A tryptophan on one strand of the head-to-tail stopper is the landmark of the site described here, with hydrophobic, acidic and basic residues spread around it. The binder is an antibody Fv. All structures and binding effects below are computed, and none has been measured.

Target sequence: MNSSMKAKIAAITAAAEAKGIVAGGRVRLTGTERTGTVKRVEYNDIRVIWDEGSRQHPSITATWTGLHRLEPVT

Starting Fv: VH: EVQLVESGAEVKKPGSSVKVSCMASGGSISNYFFSWVRQAPGQGLEWMGGIILSLGITNYAQKFQGRVTITADASTSTVYMELSSLRSEDTAVYYCARGLEIIDGLYYRDNNDVWGQGTTVTVSS VL: QSALTQPASLSGSPGQSITISCSGSSSDDDDRDDVSWYQQHPGKAPKLIIYDVSNRPSGVSDRLSGSKSGTTASLTISGLQAEDEADYYCSSYVYGHILVFGGGTKLTVL

Predicted starting complex, target first:
């Protein structure tokens, strides 16, 4: 992993932490009732394992999304 | 369904650039992850990068960072890949692929269930 | 070399079962929660046969199944048939990479 990629991962990790979002933490998709658990924070995006799949893809619970779409759940 | 129709074969000289197109016939491109994947003769599949137009996301594999540009045009339902500073080792078949529909900004980097037939790019002097 | 390791070749006889492995390196602490498998016949584009470890797309035979254990994913083909002779690729997220394909496995049916 080169230094540019390391810097990007560090930046998104710090931004997520400032928002209370860390690996293993609980999150909600902003503006919805949909909740999940953060799997990892990496490369400008957040991997989340959702409690349930979507209506369109009910068998798929893992997705990537931008940090701005997530909020912590206490 | 949707079919991905790629542009025709290209023969290029070292140091030039190539731009391959991928038109989604029978579907839109905005809310899908589109990938470019290449395969050199006798070699395996190599992910180059991908785009999600509706989210403004473009991702490139580290190996191609600085040489590859992926763009999209929603009005023509077409995704493009441009590779610059071509070398002989860039001789390959270049595939576009489409993943699952993106809902609520939640996307998949994989799950490519629709593929183009590939575009052969030959780089020789 | 790919960050995902597959055996370069495997063979089996009609009616047998075979299993193709897909492993990250020991320095890669990923648990393969997003593995896809692709089948590619000569001269053809790849075809998605397994996604999200174990899900089959519509139209894919139930003779094909996927699983994982730790950082290793597996594709199993039961009741091996001549049409299964192809190249097989896994793909997954690998830490420090956005998406990686395995090196591929050439399956021969004898």
């Amino acid at each position: 992993m080169n230094s540019s990629m390391k810097a990007k991962i560090a930046a998104i990790t710090a931004a997520a932490e400032a928002k209370g979002i860390v690996a293993g933490g609980r999150v909600r998709l902003t503006g919805t009732e949909r909740t999940g658990t953060v799997k990892r924070v990496e490369y400008n995006d957040i991997r989340v394992i959702w409690d349930e799949g979507s209506r369109q893809h009910p068998s798929i619970t893992a997705t990537w999304t931008g940090l701005h779409r997530l909020e912590p759940v206490t | 369904e949707v079919q991905l129709v790629e542009s025709g074969a290209e023969v290029k000289k070292p140091g030039s650039s190539v731009k391959v197109s991928c038109m989604a016939s029978g579907g839109s491109i905005s809310n899908y992850f589109f990938s470019w994947v290449r395969q050199a003769p006798g070699q395996g599949l190599e992910w180059m990068g991908g785009i999600i137009l509706s989210l403004g996301i473009t991702n490139y594999a580290q190996k191609f960072q600085g040489r590859v540009t992926i763009t999209a045009d929603a009005s023509t339902s077409t995704v493009y890949m441009e590779l610059s500073s071509l070398r002989s080792e860039d001789t390959a078949v270049y595939y576009c692929a489409r993943g699952l529909e993106i809902i609520d900004g939640l996307y998949y980097r994989d799950n490519n269930d629709v593929w183009g037939q590939g575009t052969t790019v030959t780089v020789s002097s | 070399q790919s960050a995902l390791t597959q055996p370069a070749s495997l063979s089996g006889s009609p009616g047998q079962s075979i299993t193709i492995s897909c492993s990250g390196s020991s320095s890669d602490d990923d648990d393969r929660d997003d593995v896809s498998w692709y089948q590619q016949h000569p001269g053809k584009a790849p075809k998605l046969i397994i996604y999200d470890v174990s899900n089959r797309p519509s139209g894919v035979s139930d003779r094909l199944s996927g699983s994982k254990s730790g950082t290793t994913a597996s594709l199993t083909i039961s009741g091996l048939q001549a049409e299964d002779e192809a190249d097989y690729y896994c793909s997954s997220y690998v830490y420090g990479h956005i998406l990686v394909f395995g090196g591929g496995t050439k399956l021969t049916v004898l």

Heavy- and light-chain residues carry the prefixes H: and L:, and unprefixed residues belong to the target. Numbering runs sequentially along each chain and follows no antibody scheme.

In the starting model, the landmark Trp64 is contacted by H:Tyr107, H:Arg109 and L:Tyr93. Within CDR-H3, H:Leu106 lies against Leu29, Trp50, Thr63 and Thr65, while H:Leu100 and H:Tyr108 meet His57. Aspartates in CDR-L1 pair with Lys39, Arg40 and Arg47. Each round mutates the incumbent, the best design so far, and is compared with it.

Round 1 mutates H: leucine 55 to arginine, and predicted affinity is lower. The CDR-H2 leucine grazes Arg69, whereas the arginine finds no stable partner. The pose shifts, parting H:Leu100 from His57 and H:Arg109 from Trp64, despite new polar contacts elsewhere. A positive charge beside Arg69 is plausibly unwelcome.

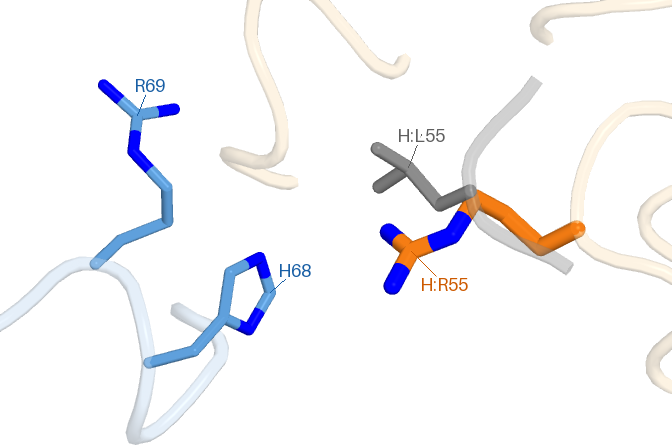
H: leucine 55 to arginine near His68 and Arg69, with the old side chain in gray, the new one in orange and target residues in blue. Here and below, any dashes link polar atoms that lie close in one sampled model; the text counts only contacts that most of the models share.

Round 2 combines H: leucine 100 to tyrosine with L: aspartate 30 to glycine. Predicted binding is greatly reduced. In the incumbent, the leucine rests on His57 and the aspartate forms a salt bridge with Arg40. The variant cannot be placed with confidence, so added bulk and lost charge both remain possible causes.

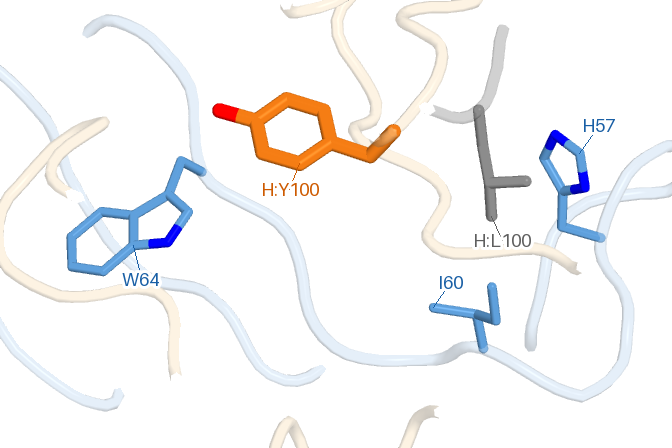
H: leucine 100 to tyrosine near His57, Ile60 and Trp64, with the variant laid onto the incumbent's pose.

In round 3, H: leucine 100 to alanine is expected to hurt badly. The methyl group no longer reaches His57, and L:Tyr93 also leaves Trp64. New salt bridges from the light chain to Arg40 and Arg47 do not compensate. This single mutation suggests that leucine fills a space that helps seat CDR-H3.

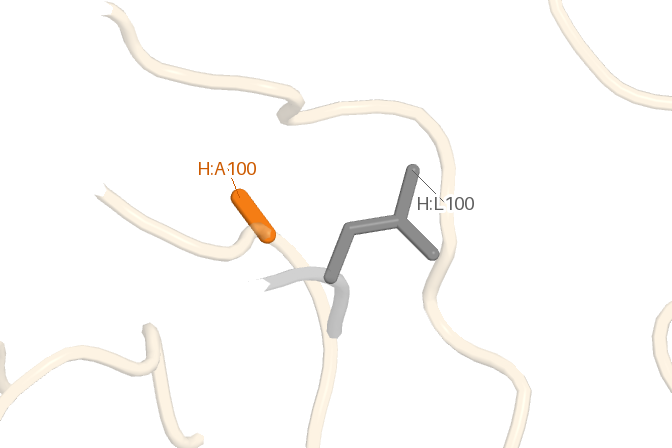
H: leucine 100 to alanine, with the old binder laid onto the new pose and no target residue close enough to draw.

Round 4 pairs H: isoleucine 57 to threonine with L: glycine 96 to serine, giving much lower predicted affinity. The isoleucine only brushes Asp45, while the glycine backbone hydrogen-bonds to Glu42. Serine might crowd that approach or bend CDR-L3, but no reliable pose emerges and the two mutations cannot be separated.

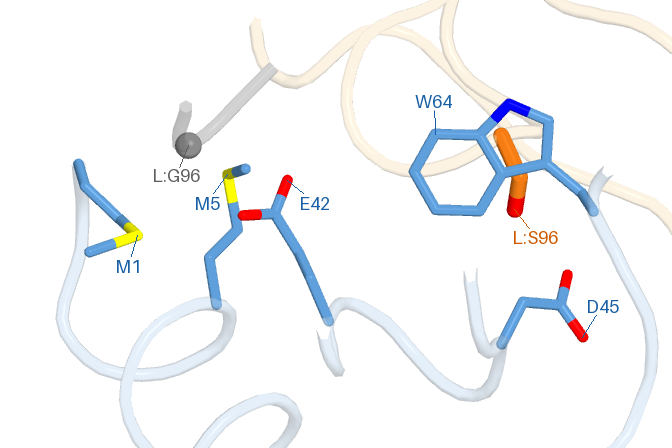
L: glycine 96 to serine near Met1, Glu42, Asp45 and Trp64, with the variant laid onto the incumbent's pose.

With H: leucine 106 to isoleucine in round 5, predicted binding is reduced. Isoleucine retains Leu29, Trp50 and Thr63 but loses Thr65, as does the neighboring H:Tyr107. The two side chains are equal in size and similarly hydrophobic, so the patch appears sensitive to shape, preferring a branch farther from the backbone.

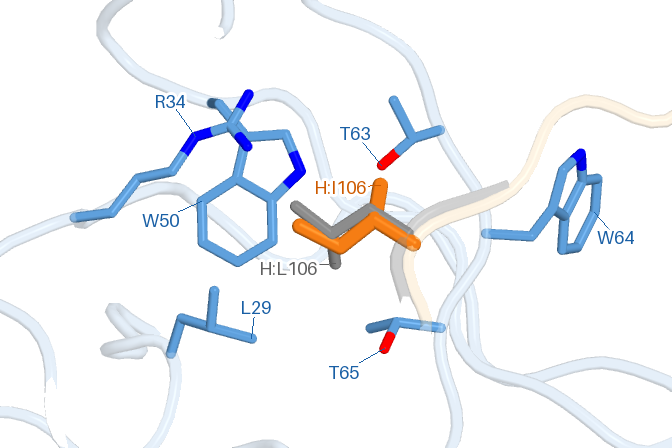
H: leucine 106 to isoleucine among Leu29, Trp50, Thr63 and Thr65.

Round 6 changes H: glutamate 101 to lysine, and predicted affinity is far lower. The glutamate makes only glancing contact with His57, and the lysine has no lasting contact. The Fv shifts, losing the H:Leu100 contact with His57 and the H:Gly105 bond to Thr65, and bringing L:Arg32 near the like-charged Arg40. The acid may help orient the loop against a surface rich in arginines.

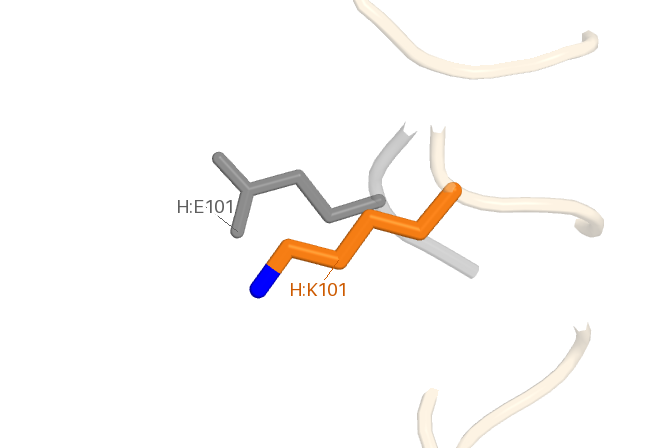
H: glutamate 101 to lysine, with the old binder laid onto the new pose and no target residue within drawing range.

Round 7 introduces H: leucine 100 to glutamine and L: tyrosine 93 to lysine, which together are expected to hurt severely. They replace the leucine on His57 and a tyrosine that contacts Arg40 and Trp64 and hydrogen-bonds to Glu42. The resulting pose is too uncertain to interpret. Lysine near Arg40 could be repulsive, though losing the leucine might suffice.

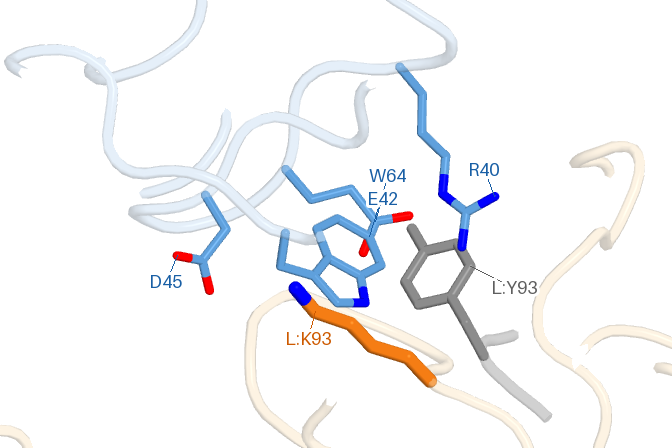
L: tyrosine 93 to lysine beside Arg40, Glu42, Asp45 and Trp64.

Round 8, L: isoleucine 98 to leucine, leaves predicted binding essentially unchanged. Either side chain lies against Tyr43, suggesting that this CDR-L3 contact tolerates a different branching pattern. H:Tyr107 loses Thr65 here too, so that loss need not be costly. The incumbent stays.

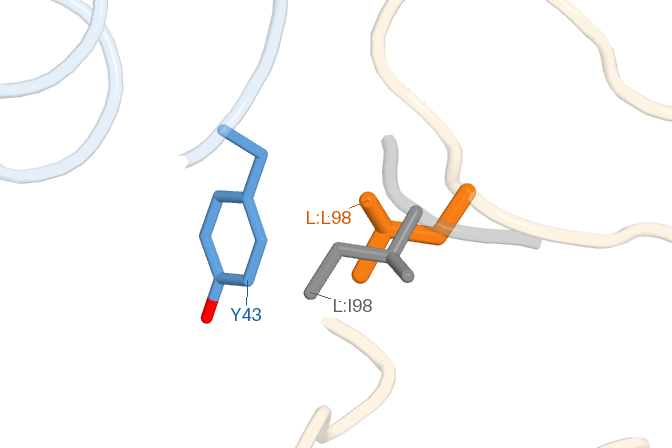
L: isoleucine 98 to leucine against Tyr43.

In round 9, H: tyrosine 107 to aspartate sharply lowers predicted affinity. The tyrosine hydrogen-bonds to Asp45, lies against Asp45, Trp64 and Thr65, and makes a backbone-to-backbone hydrogen bond with Trp64. The variant has no trustworthy pose. Aspartate probably fails twice over, removing the ring and setting a negative charge near Asp45.

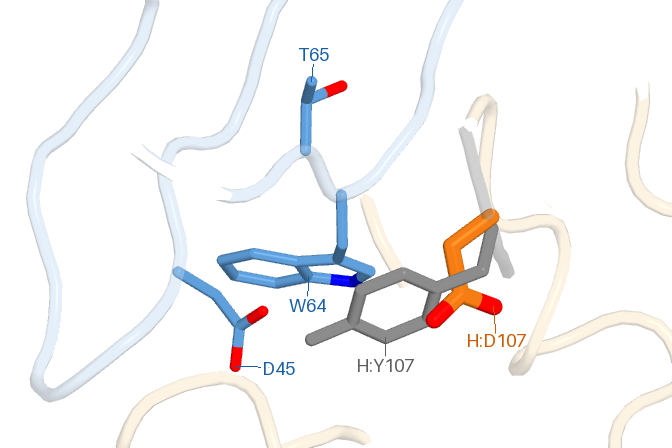
H: tyrosine 107 to aspartate near Asp45, Trp64 and Thr65.

Round 10 joins L: aspartate 30 to serine with L: tyrosine 93 to histidine, and predicted binding is reduced. Serine gives up the salt bridge to Arg40, although L:Asp33 takes over that pairing. Histidine keeps only a faint contact with Glu42 and none with Trp64. Thinner coverage of this region may explain the decline, but neither mutation is isolated.

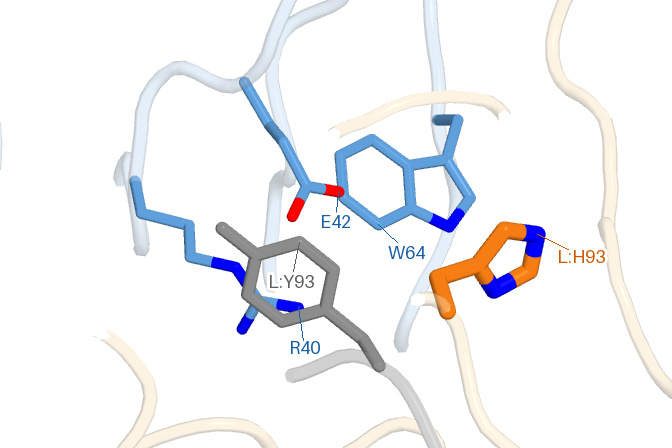
L: tyrosine 93 to histidine near Arg40, Glu42 and Trp64.

Round 11 makes two mutations, H: glycine 105 to threonine and L: tyrosine 93 to phenylalanine. Predicted affinity is much lower. The Fv adopts a different pose, in which threonine hydrogen-bonds to Arg69 in place of the glycine's backbone bond to Thr65. Phenylalanine stays on Trp64 but lacks a hydroxyl for Glu42. Either change could be responsible for the rearrangement.

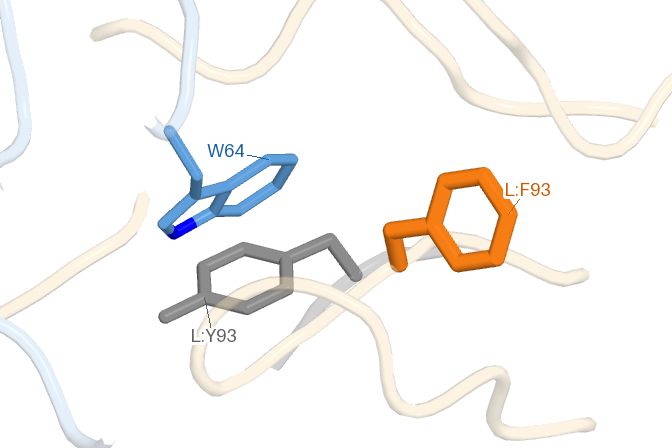
L: tyrosine 93 to phenylalanine at Trp64, with the old binder laid onto the new pose.

Round 12 tests H: leucine 55 to glutamine alongside H: leucine 106 to isoleucine, a combination expected to hurt. Glutamine loses the light contact with Arg69. Isoleucine reaches Arg34 but again misses Thr65, and the H:Gly105 bond to Thr65 and the L:Asp31 salt bridge to Lys39 disappear. The result resembles that of isoleucine alone, leaving the glutamine's share unclear.

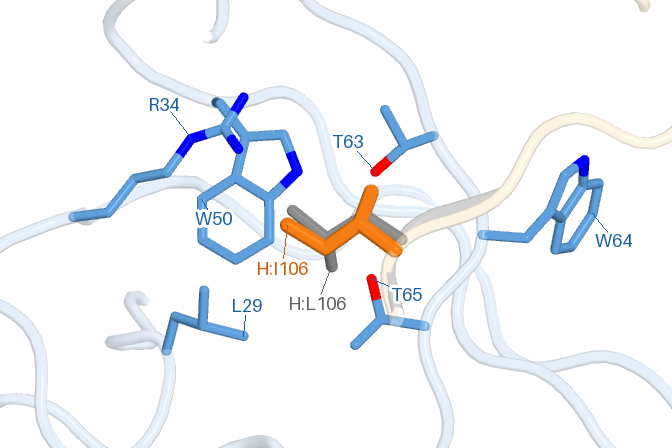
H: leucine 106 to isoleucine among Leu29, Arg34, Trp50, Thr63 and Thr65.

In round 13, H: isoleucine 57 to valine accompanies H: glutamate 101 to lysine, and predicted binding is strongly reduced. Valine falls short of Asp45, while lysine just reaches His57. As in round 6, the pose shifts, L:Arg32 approaches Arg40, and H:Leu100 and H:Gly105 lose their original partners. The recurrence points to the charge reversal as a sufficient cause.

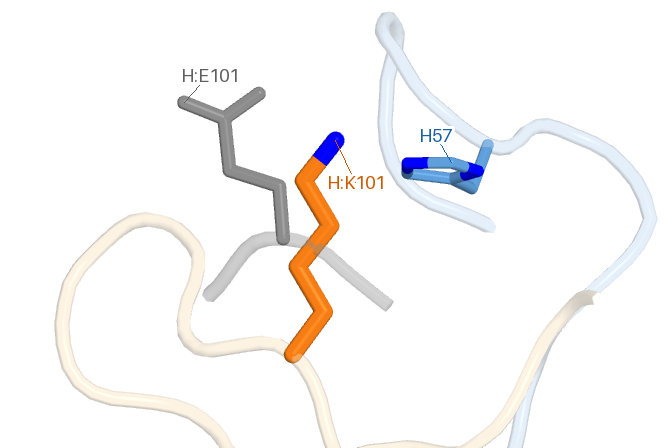
H: glutamate 101 to lysine near His57.

Round 14 brings L: asparagine 55 to arginine and L: leucine 99 to tryptophan, and predicted affinity is lower. Where the CDR-L2 asparagine skims Ser59, arginine lies against it and hydrogen-bonds to both its side chain and backbone. Neither residue at L:99 steadily engages the target. The contacts do not explain the decline, which might arise from tryptophan's bulk within the Fv.

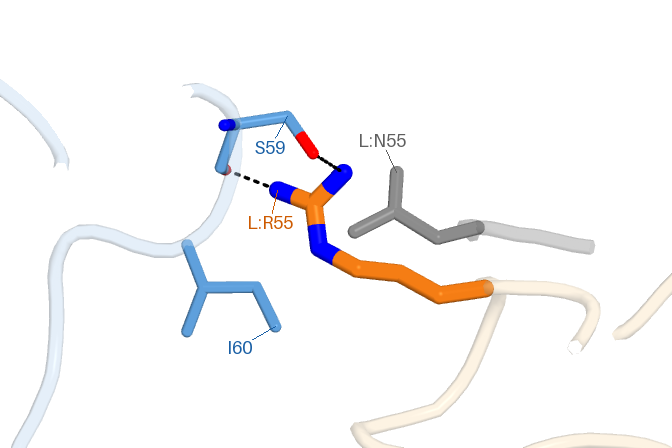
L: asparagine 55 to arginine beside Ser59 and Ile60.

Round 15 couples H: tyrosine 108 to aspartate with L: tyrosine 93 to aspartate, and predicted affinity is higher. H:Asp108 trades the ring's contacts with His57, Ile60 and Thr63 for a salt bridge with Arg47. L:Asp93 gives up Arg40 and Glu42 but stays against Trp64 and now hydrogen-bonds to it. Carboxylates seem to suit this region, where arginine offers a positive charge and tryptophan a hydrogen-bond donor. The credit belongs to the pair, and both mutations enter the new incumbent.

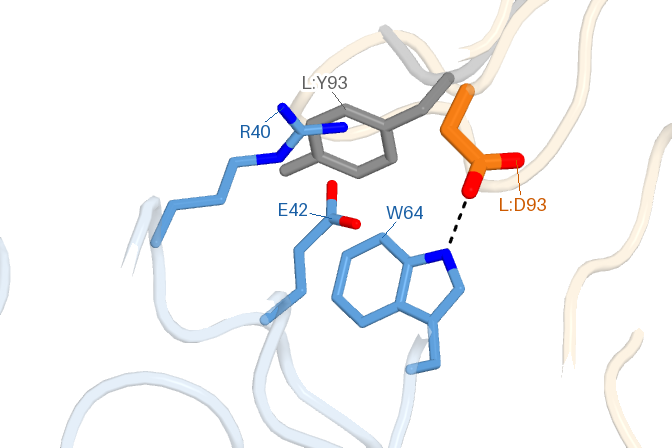
L: tyrosine 93 to aspartate near Arg40, Glu42 and Trp64.

In round 16, H: leucine 55 to tyrosine greatly reduces predicted binding. Like leucine, the ring only grazes Arg69. H:Arg109 gains a salt bridge with Asp45, but H:Tyr107 loses its packing against that residue and H:Asp104 leaves Leu29. Taken with the arginine and glutamine variants, this suggests a preference for a compact nonpolar side chain, although the local contacts hardly explain so large an effect.

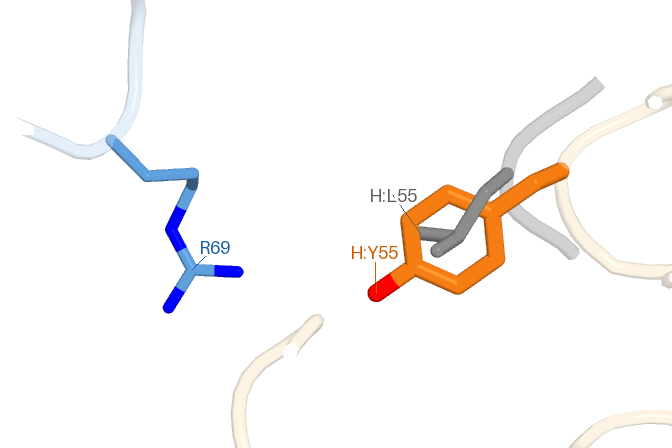
H: leucine 55 to tyrosine next to Arg69.

Round 17 applies H: leucine 100 to tryptophan and H: glycine 105 to valine, and predicted affinity is far lower. No dependable pose shows what becomes of the His57 contact or the backbone bond to Thr65. Both mutations add bulk to CDR-H3, and valine also restricts the backbone, so either could prevent the loop from seating.

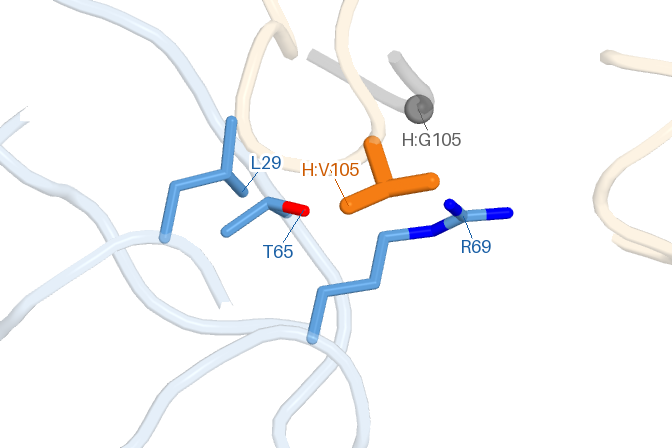
H: glycine 105 to valine near Leu29, Thr65 and Arg69, with the variant laid onto the incumbent's pose.

In round 18, H: aspartate 104 to serine is expected to help. The aspartate presses against Leu29, whereas serine only brushes Leu29 and Arg69. Removing a charge from a hydrophobic neighbor plausibly lowers the cost of shedding water. CDR-H2 also engages more closely, with H:Leu55 settling on His68 and Arg69 and the H:Thr58 backbone bonding to Asn44, although H:Ile103 leaves Gln56. The mutation is kept.

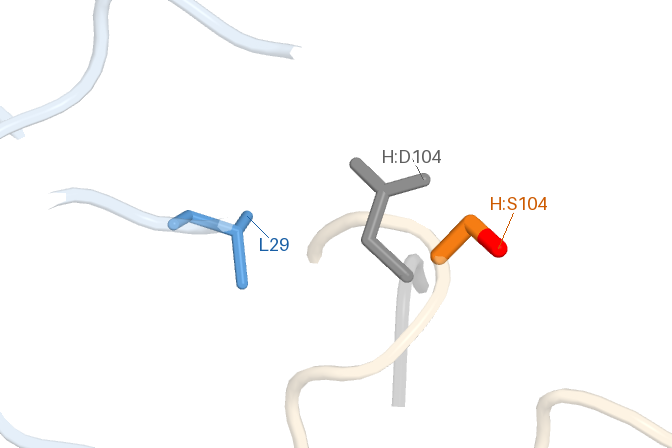
H: aspartate 104 to serine beside Leu29.

The best design is that of round 18, carrying H:Ser104, H:Asp108 and L:Asp93. Its predicted affinity is much higher than that of the starting Fv, and its modelled interface is moderately confident.

Final Fv: VH: EVQLVESGAEVKKPGSSVKVSCMASGGSISNYFFSWVRQAPGQGLEWMGGIILSLGITNYAQKFQGRVTITADASTSTVYMELSSLRSEDTAVYYCARGLEIISGLYDRDNNDVWGQGTTVTVSS VL: QSALTQPASLSGSPGQSITISCSGSSSDDDDRDDVSWYQQHPGKAPKLIIYDVSNRPSGVSDRLSGSKSGTTASLTISGLQAEDEADYYCSSDVYGHILVFGGGTKLTVL

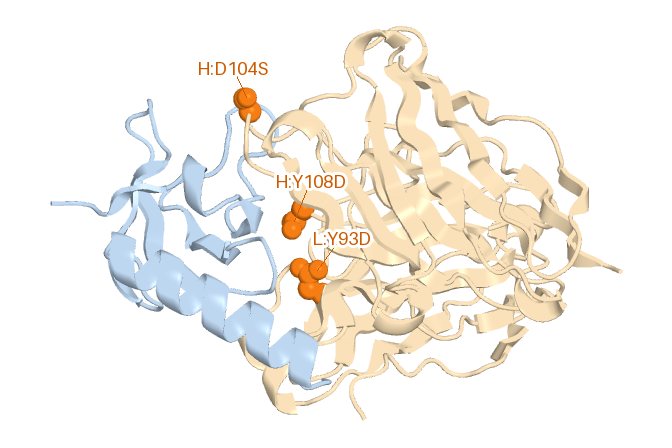
The whole final complex, with the target in pale blue, the binder in pale orange and the side chains that differ from the start as orange spheres.

The predictions favor an interface carried by CDR-H3, with tyrosine at H:107 against Trp64 and Asp45, leucine at H:106 on Leu29, Trp50, Thr63 and Thr65, and leucine at H:100 on His57. Glycine at H:105 supplies a backbone bond to Thr65, though its replacements were tested only alongside other mutations. At the periphery, leucine is preferred at H:55, and either isoleucine or leucine serves at L:98 against Tyr43.

Charge is favored where it has a partner. In the final model, H:Asp108 and L:Asp93, introduced together, both form salt bridges with Arg47, and H:Arg109 pairs with Glu42 and Asp45. Beside Leu29, a small neutral serine at H:104 is preferred to aspartate. The predictions argue against lysine in place of H:Glu101, arginine or tyrosine at H:55, aspartate at H:107, isoleucine at H:106, and shrinking H:Leu100, where larger or polar replacements also fare poorly in combination.